# Substitutions in a nanobody against a Rhizobiaceae response regulatory domain-containing protein

Target, a response regulatory domain-containing protein from Rhizobiaceae: MTATVHILLVDDDPAENVILSALMRKVTSYAITLHYVETVEAALDFIRAAGVRLDMILMDNRLQPQADFRETVPELRRNGYIGPVGVISSSISDAYFQKIDDYGVDFRIDKAELDPTAIEFILREYVKHDISAGE

Starting nanobody, numbered sequentially along the chain: QVQLVESGGGLVQAGGSLRLSCAASGFIISLYAMAWYRQAPGKQRELVAAIRRNGYKSYADFVKGRFTISRGNAKNTVYLQMNSLSVEDTAVYYCATADNRYGGNYFDYWGQGTQVTVSS

Computed backbone of the complex, before any changes:
């Protein structure tokens, strides 16, 4: 695969960037460039920067000082990011994650389920740079 | 070839309403994210509203419930209904879309814009 995919991770724990970077290096179907910021404000600066193109944002469920994805994802949407957004979490409550579509979220994933196969599936579903699809 | 053509702008009194249209050709709008931006003289272009292919709508904070984005798939057109207009809404309004289905932080195609002028 030859298309480069640009992904922004928004997570206030730098260790999560290290972990996700390692997982993405194992994905061979896509050339992935992972970008990393720790706050929603920094993500907005990244989104606004001239010449920077993003194919996907992965948002940690909770960020300081922001509350959770129900506040952070709509903030991205109001500020001009209309691409795919996934929410990553380390704990799951069915009621907590109900109606994620209402907040502009495209998918959620438990950190324990996030592996190279899951990443390849997510990219195939949400990023249209798969050369075999011919779209 | 992708084209976006805005219409429906004009002069309106404060408190009034306008409906902007963005007719698209060269692609099917229901498969892509669409957005409205505006730019007043001497100011940076700013997001007004967006609609994603799944129907999720988003609005800038200054809209405060006054504007509604929608699309007419049969006419391949996206709309911006603007109510309770004020002088601060005076700007050129642009329609935009991205080259891929879901979009991103960048828009690849823009219309030429339609002028909205709100008089007191």
């Amino acid at each position: 695969m030859t298309a480069t995919v640009h992904i922004l991770l928004v997570d206030d724990d730098p260790a999560e960037n290290v972990i996700l970077s390692a997982l993405m290096r194992k994905v061979t179907s896509y050339a992935i460039t992972l970008h990393y910021v720790e706050t929603v404000e920094a993500a907005l600066d990244f989104i606004r920067a001239a010449g920077v193109r993003l194919d996907m944002i992965l948002m940690d469920n909770r960020l300081q000082p922001q509350a959770d994805f129900r506040e952070t994802v709509p903030e991205l949407r109001r500020n001009g990011y209309i691409g795919p957004v996934g929410v990553i979490s380390s704990s799951i409550s069915d009621a907590y994650f109900q109606k994620i579509d209402d907040y502009g979220v495209d998918f959620r994933i438990d950190k324990a389920e996030l592996d190279p196969t899951a990443i390849e599936f997510i990219l195939r579903e949400y990023v249209k740079h798969d050369i075999s699809a011919g779209e | 070839q992708v084209q976006l053509v805005e219409s429906g702008g004009g002069l309106v009194q404060a408190g009034g309403s306008l409906r902007l249209s963005c007719a698209a050709s060269g692609f099917i709008i229901s498969l892509y994210a669409m957005a409205w931006y505006r730019q007043a003289p001497g100011k940076q272009r700013e997001l007004v509203a967006a609609i994603r292919r799944n129907g999720y709508k988003s609005y800038a904070d200054f809209v405060k419930g006054r504007f509604t984005i929608s699309r007419g798939n049969a006419k391949n057109t996206v709309y911006l209904q603007m109510n309770s207009l004020s002088v601060e809404d005076t700007a050129v309004y642009y329609c935009a879309t991205a080259d891929n289905r879901y979009g991103g932080n960048y828009f690849d195609y823009w219309g030429q814009g339609t002028q909205v002028t709100v008089s007191s």

Nothing was measured, and all structures and effects on binding are a model's predictions.

## 1. F107M and Y109R

The F107M/Y109R mutant's predicted grip on the target was tighter than the starting nanobody's. In CDR3, Met107 lay against target Ile82 as Phe107 had, while Arg109 grazed target Ile131 where Tyr109 had made no lasting contact. Elsewhere, binder Asn54 met target Asp101, binder Asn105 met target Arg53, and binder Asn100 hydrogen-bonded to the backbone of target Tyr126. The gain may have come from the loops settling, but neither substitution could be credited alone. This mutant became the parent sequence.

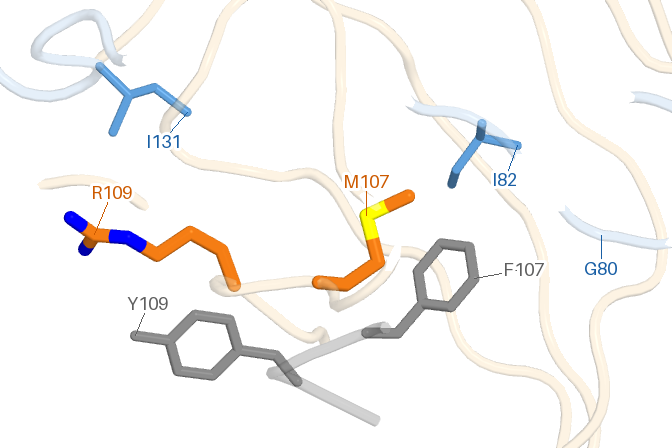
F107M and Y109R with target Gly80, Ile82 and Ile131, showing old side chains in gray, new ones in orange and target residues in blue. Throughout, dashed lines are the polar contacts of just the one model drawn; only those that persist from model to model count as bonds in the text.

## 2. N54H and R109V

The N54H/R109V mutant's predicted affinity for the target decreased sharply. His54 in CDR2 lost the asparagine's contact with target Asp101, and the short Val109 in CDR3 gave up the arginine's light touch on target Ile131. Binder Asn100 also lost its hydrogen bond to target Tyr126 and its contact with target Lys128. Both loops had shed contacts, and the parent sequence was kept.

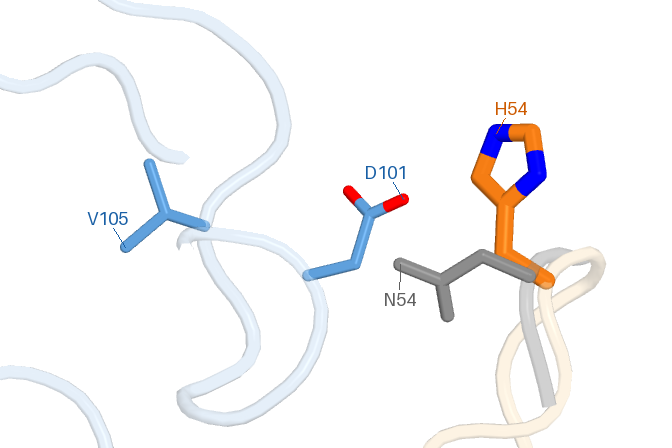
N54H with target Asp101 and Val105.

## 3. N54H

The model suggested that N54H alone hindered recognition of the target. Histidine again failed to hold target Asp101, perhaps because its ring fitted less easily than a compact amide. The penalty was smaller than in mutant 2, implying that R109V had added to that loss. Asn54 stayed.

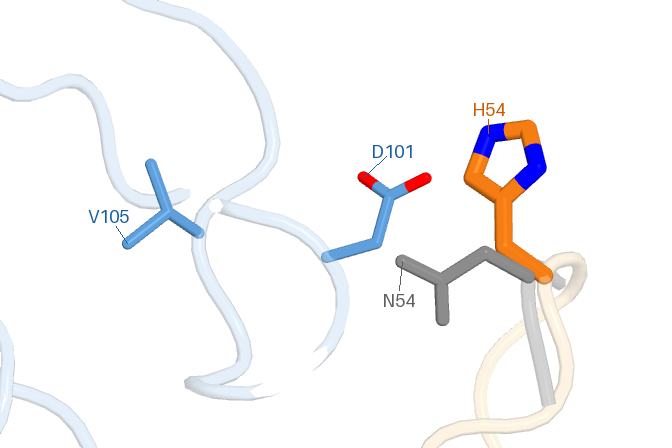
The single substitution N54H near target Asp101 and Val105.

## 4. Y106K

The computed effect of Y106K on binding, judged against the parent sequence, was an improvement. Tyr106 in CDR3 had rested on target Val52 and Arg53, whereas lysine only brushed target Gly51 and Val52. Binder Asp61, in the framework, regained a salt bridge to target Arg78 seen in the starting complex. The lighter local contacts did not explain the gain, though a flexible side chain may have let the nanobody seat more comfortably. Y106K was carried forward.

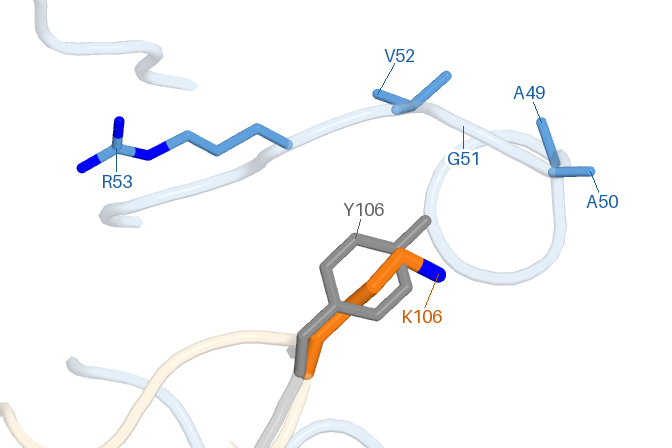
Y106K beside the target stretch from Ala49 to Arg53.

## 5. Y102D and N105Y

In the Y102D/N105Y mutant, the binder's modelled hold on the target was far weaker. In the parent's CDR3, Tyr102 had lain against target Pro84, Asp106 and Tyr126 and hydrogen-bonded to target Glu125. Binder Asn105 had hydrogen-bonded to the target backbone at Val52 and Leu54 and touched target Tyr81.

The mutant could not be placed reliably. Aspartate may have been repelled by the acidic neighbours, and tyrosine may have been too large for the asparagine's site, but their effects were not separable. Neither was kept.

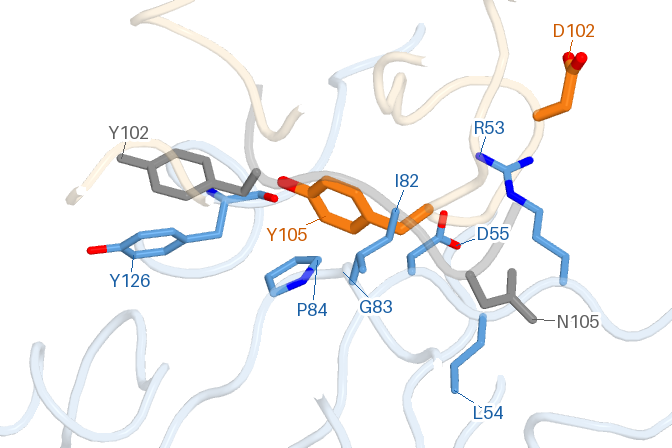
Y102D and N105Y laid onto the parent's pose, with target Arg53, Leu54, Ile82, Pro84 and Tyr126.

## 6. G104Y

With the parent sequence as the baseline, G104Y greatly lowered predicted affinity. Gly104 in CDR3 had sat just within reach of target Leu54, Ile82 and Gly83. With tyrosine there, the model found no trustworthy binding arrangement. A large ring probably had no room where the loop ran so near the target, and glycine was retained.

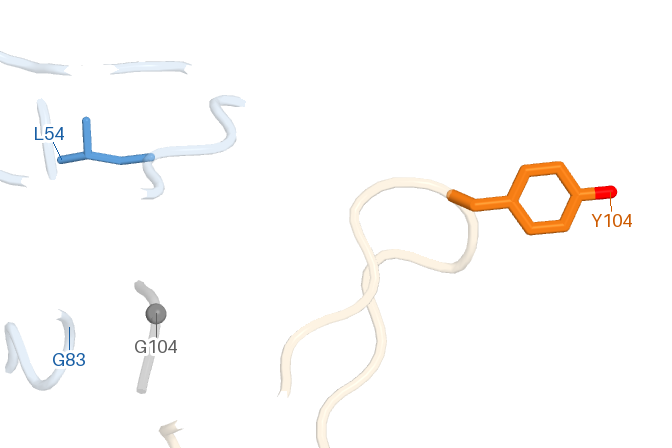
G104Y laid onto the parent's pose, with target Leu54 and Gly83.

## 7. N105G

The N105G mutant's predicted grip was much looser than the parent's. Glycine preserved the main-chain hydrogen bond to target Leu54 but lost the amide's bonds to the target backbone at Val52 and Leu54, along with the packing against target Leu54 and Tyr81. Binder Asn100 also released target Tyr126.

New contacts from binder Ile28 to target Glu135 and binder Leu47 to target Ile82 did not compensate. Asn105 appeared to anchor CDR3 through its side chain and was kept.

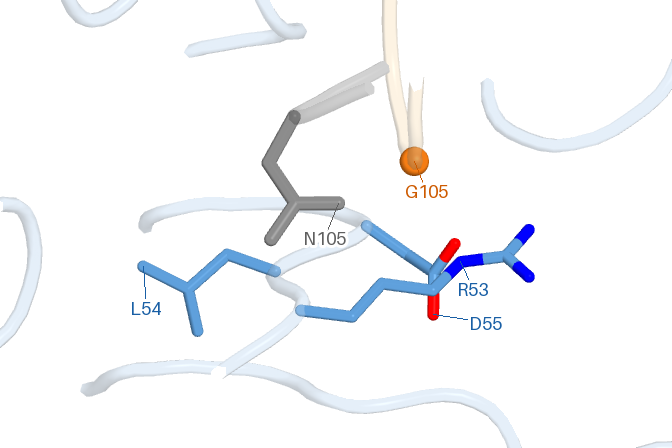
N105G with target Arg53, Leu54 and Asp55, the old binder laid onto the new pose.

## 8. N100D

The N100D mutant's computed affinity decreased. Asn100 in CDR3 had hydrogen-bonded to the backbone of target Tyr126, while aspartate only skimmed target Ile82, Gly83 and Pro84. The nanobody moved, bringing its Leu47 and Ser58 against target Arg78 and taking its Tyr102 off target Pro84. Aspartate has nearly the same shape as asparagine but cannot donate a side-chain hydrogen bond, a plausible reason for the loss. The parent sequence stood.

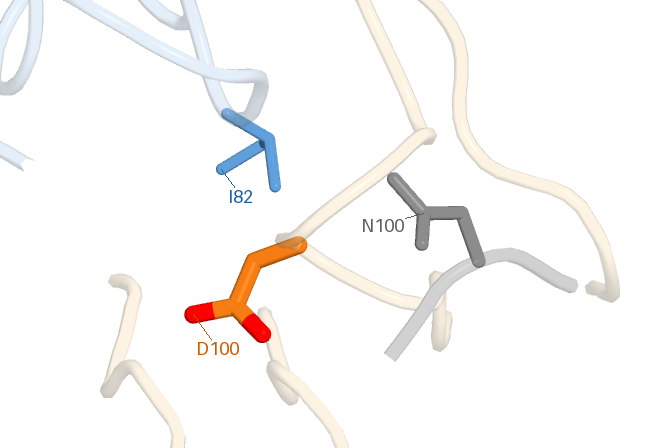
N100D with target Ile82, the old binder laid onto the new pose.

## 9. S58D

The model suggested that S58D severely hindered recognition of the target. Ser58 in CDR2 had sat against target Arg77, so an acid might have seemed a natural partner, yet no dependable complex emerged. The cause remained uncertain, although a larger, charged group could be costly to strip of water in a snug site. Ser58 was retained.

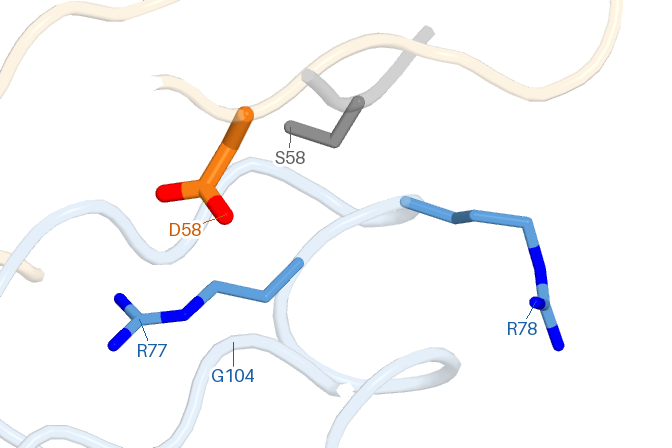
S58D with target Arg77, Arg78 and Gly104.

## 10. R52L

Judged against the parent sequence, the predicted effect of R52L was an improvement in binding. Arg52 in CDR2 had formed a salt bridge with target Asp106 and a hydrogen bond to the backbone of target Ile82, but it had also held its positive charge close to target Arg77. Leucine gave up both polar bonds and nestled against target Arg77 and Gly104.

Binder Ala50 gained contact with target Ile82, binder Gly104 formed a main-chain hydrogen bond with that residue, and binder Tyr102 closed onto target Glu125. Relief of repulsion and closer packing apparently outweighed the lost bonds. R52L joined the parent sequence.

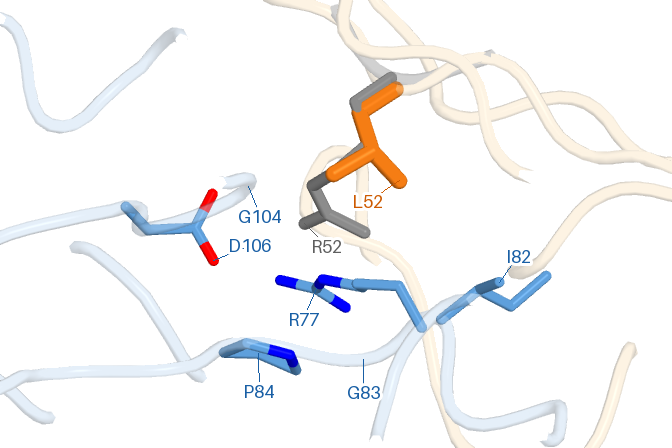
R52L with target Arg77, Ile82, Gly104 and Asp106.

## 11. L31Y and Y59L

In the L31Y/Y59L mutant, the binder's predicted hold was much weaker. Tyr31 in CDR1 lost the leucine's faint contact with target Glu135, while Leu59 in CDR2 grazed target Arg78 as tyrosine had. Binder Asn105 and Lys106 both lost contact with target Arg53. The small changes at the substituted sites did not explain so large a drop, and neither substitution was tested alone. Both were discarded.

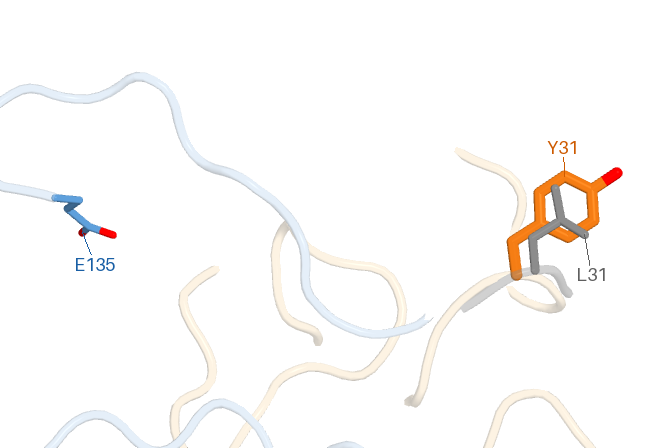
L31Y with target Glu135.

## 12. D108F

Relative to the parent sequence, D108F lowered predicted affinity steeply. Asp108 in CDR3 had formed a salt bridge with target Arg53, and phenylalanine found no stable partner. The nanobody repositioned, its Ala33 and Ala98 reaching target Ile82, while its Asp99 lost a main-chain hydrogen bond to target Ile131 and its Tyr102 left target Pro84. The charge pair seemed to help keep CDR3 in register, and Asp108 stayed.

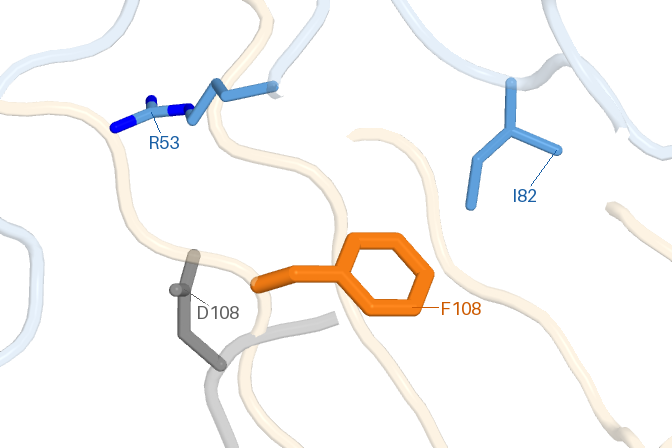
D108F with target Arg53 and Ile82.

## 13. G104A

The G104A mutant's modelled grip was neither appreciably tighter nor looser than before. Alanine kept the glycine's main-chain hydrogen bond to target Ile82. Binder Leu47 gained contact with that residue, while binder Lys106 lost its backbone hydrogen bond to target Arg53. Together with G104Y, this suggested room for a methyl group but not for an aromatic ring. The parent sequence was unchanged.

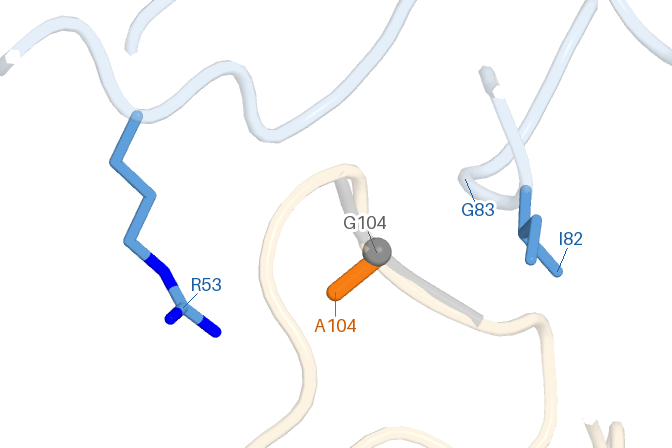
G104A with target Arg53, Ile82 and Gly83.

## 14. R101G

The R101G mutant's predicted affinity decreased greatly. Arg101 in CDR3 had formed a salt bridge with target Glu135 despite lying near the positive target Lys128, and glycine made no persistent contact. Binder Leu52, Asp99 and Asn100 also lost interactions with target Gly104, Ile131 and Lys128, respectively. Either the missing salt bridge or a more flexible loop could have contributed. The substitution was dropped.

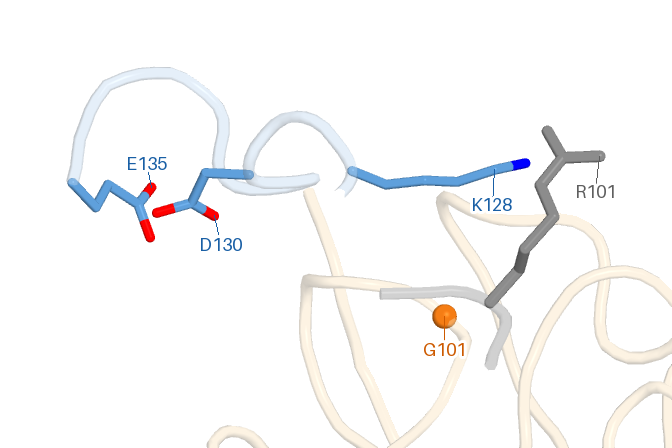
R101G with target Lys128, Asp130 and Glu135.

## 15. F27W

The model suggested that F27W hindered recognition of the target. Phe27 in CDR1 had leaned on target Ile131, a nonpolar contact that tryptophan did not maintain. Binder Asp99 lost its main-chain bond to the same residue, and binder Lys106 and Asp108 lost their bonds to target Arg53. The larger ring may have disturbed the neighbouring CDR3, and Phe27 was kept.

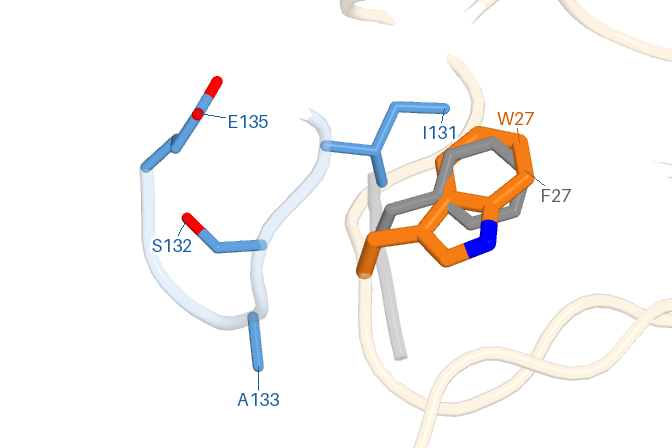
F27W with target Ile131, Ser132, Ala133 and Glu135.

## 16. N100S

The computed effect of N100S, judged against the parent sequence, was a reduction in binding. Serine still touched target Lys128 but lost the hydrogen bond to the backbone of target Tyr126, probably for lack of reach. Binder Gly104 and Lys106 lost their hydrogen bonds to the target, and binder Asp99 came near the like-charged target Asp130. As with N100D, the result pointed to a need for the amide, and Asn100 remained.

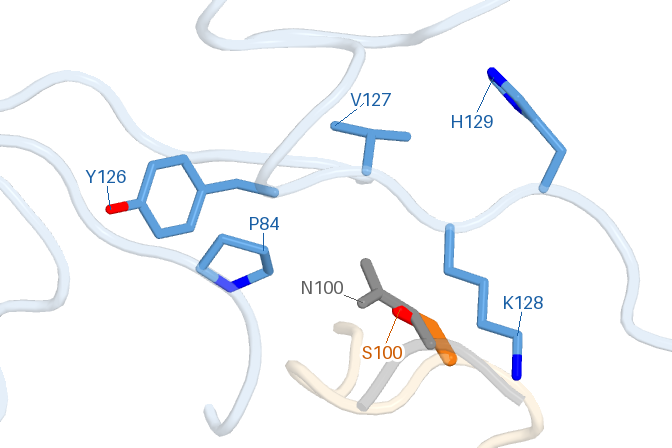
N100S with target Pro84 and Tyr126 through His129.

## 17. Y102W

In the Y102W mutant, the binder's predicted hold was essentially unchanged. Tryptophan covered target Pro84 and Tyr126 as tyrosine had, reached target Asp106, and hydrogen-bonded to target Glu125, now at its backbone. Binder Tyr32 gained hydrogen bonds to the target backbone at Asp130 and Ile131. The site seemed to accept either aromatic hydrogen-bond donor, but the added contacts brought no clear advantage, and Tyr102 stayed.

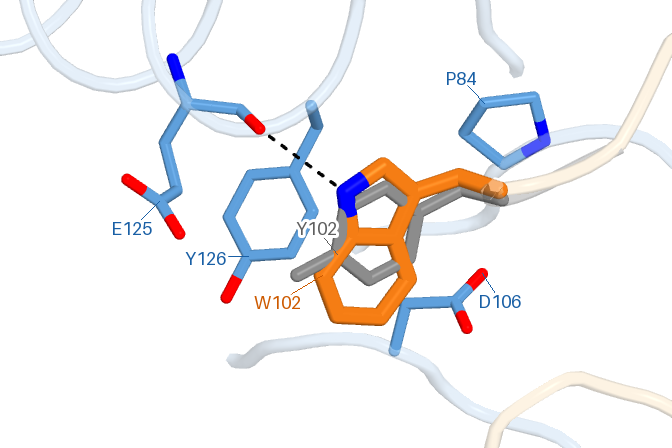
Y102W with target Pro84, Asp106, Glu125 and Tyr126.

## 18. R101P and R109Y

With the parent sequence as the reference, R101P and R109Y together kept predicted affinity near baseline. Pro101 lost the salt bridge to target Glu135 but also removed the like charge near target Lys128. Tyr109 rested on target Ile131 as Arg109 had in the parent, and binder Tyr102 traded packing against target Glu125 for target Asp106.

The salt bridge was therefore dispensable in this pairing. Rigid proline may have preserved a loop shape that glycine could not, although compensation by Tyr109 was not excluded. The parent sequence was retained.

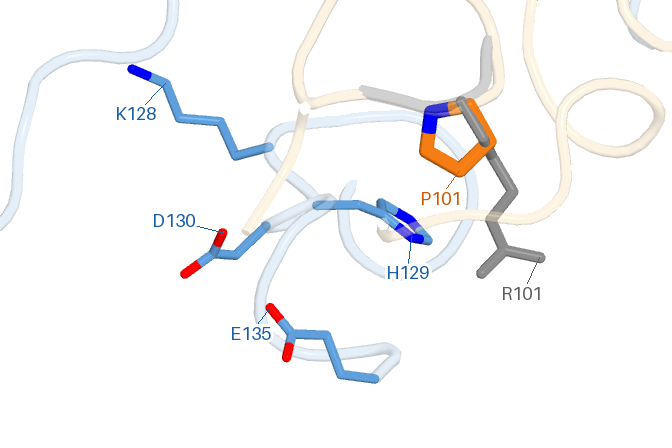
R101P with target Lys128, His129, Asp130 and Glu135.

## The best design and the target's preferences

Mutant 10, carrying R52L, Y106K, F107M and Y109R, was the best design and was predicted to bind far better than the starting nanobody.

Its sequence: QVQLVESGGGLVQAGGSLRLSCAASGFIISLYAMAWYRQAPGKQRELVAAILRNGYKSYADFVKGRFTISRGNAKNTVYLQMNSLSVEDTAVYYCATADNRYGGNKMDRWGQGTQVTVSS

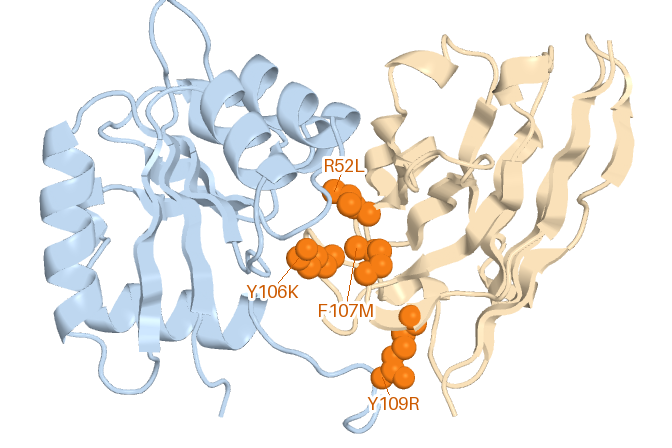
The whole final complex, with the target in pale blue, the binder in pale orange and side chains that differ from the start as orange spheres.

The predictions favored an interface carried largely by CDR3. They preferred asparagine at binder positions 100 and 105, where amides could bond to the target backbone, and an acid at 108 facing target Arg53. Binder position 102 suited tyrosine or tryptophan over target Pro84 and Tyr126, while 104 suited glycine or alanine beside the backbone of target Ile82. Lysine did better than tyrosine at binder position 106.

Nonpolar target residues gathered further contacts: Ile82 met binder Ala50 and Met107, and Ile131 met binder Val2, Phe27, Tyr32 and Arg109. In CDR2, the predictions favored Asn54 against target Asp101 and uncharged side chains around target Arg77, namely Leu52 and Ser58 alongside the unvaried Tyr56.

They disfavored arginine at binder position 52 and aspartate at 58, so neither an existing salt bridge nor a nearby opposite charge was a sure guide. They also argued against larger rings at binder positions 27, 54 and 104, glycine at 101 or 105, and removal of the amide at 100 or the acid at 108.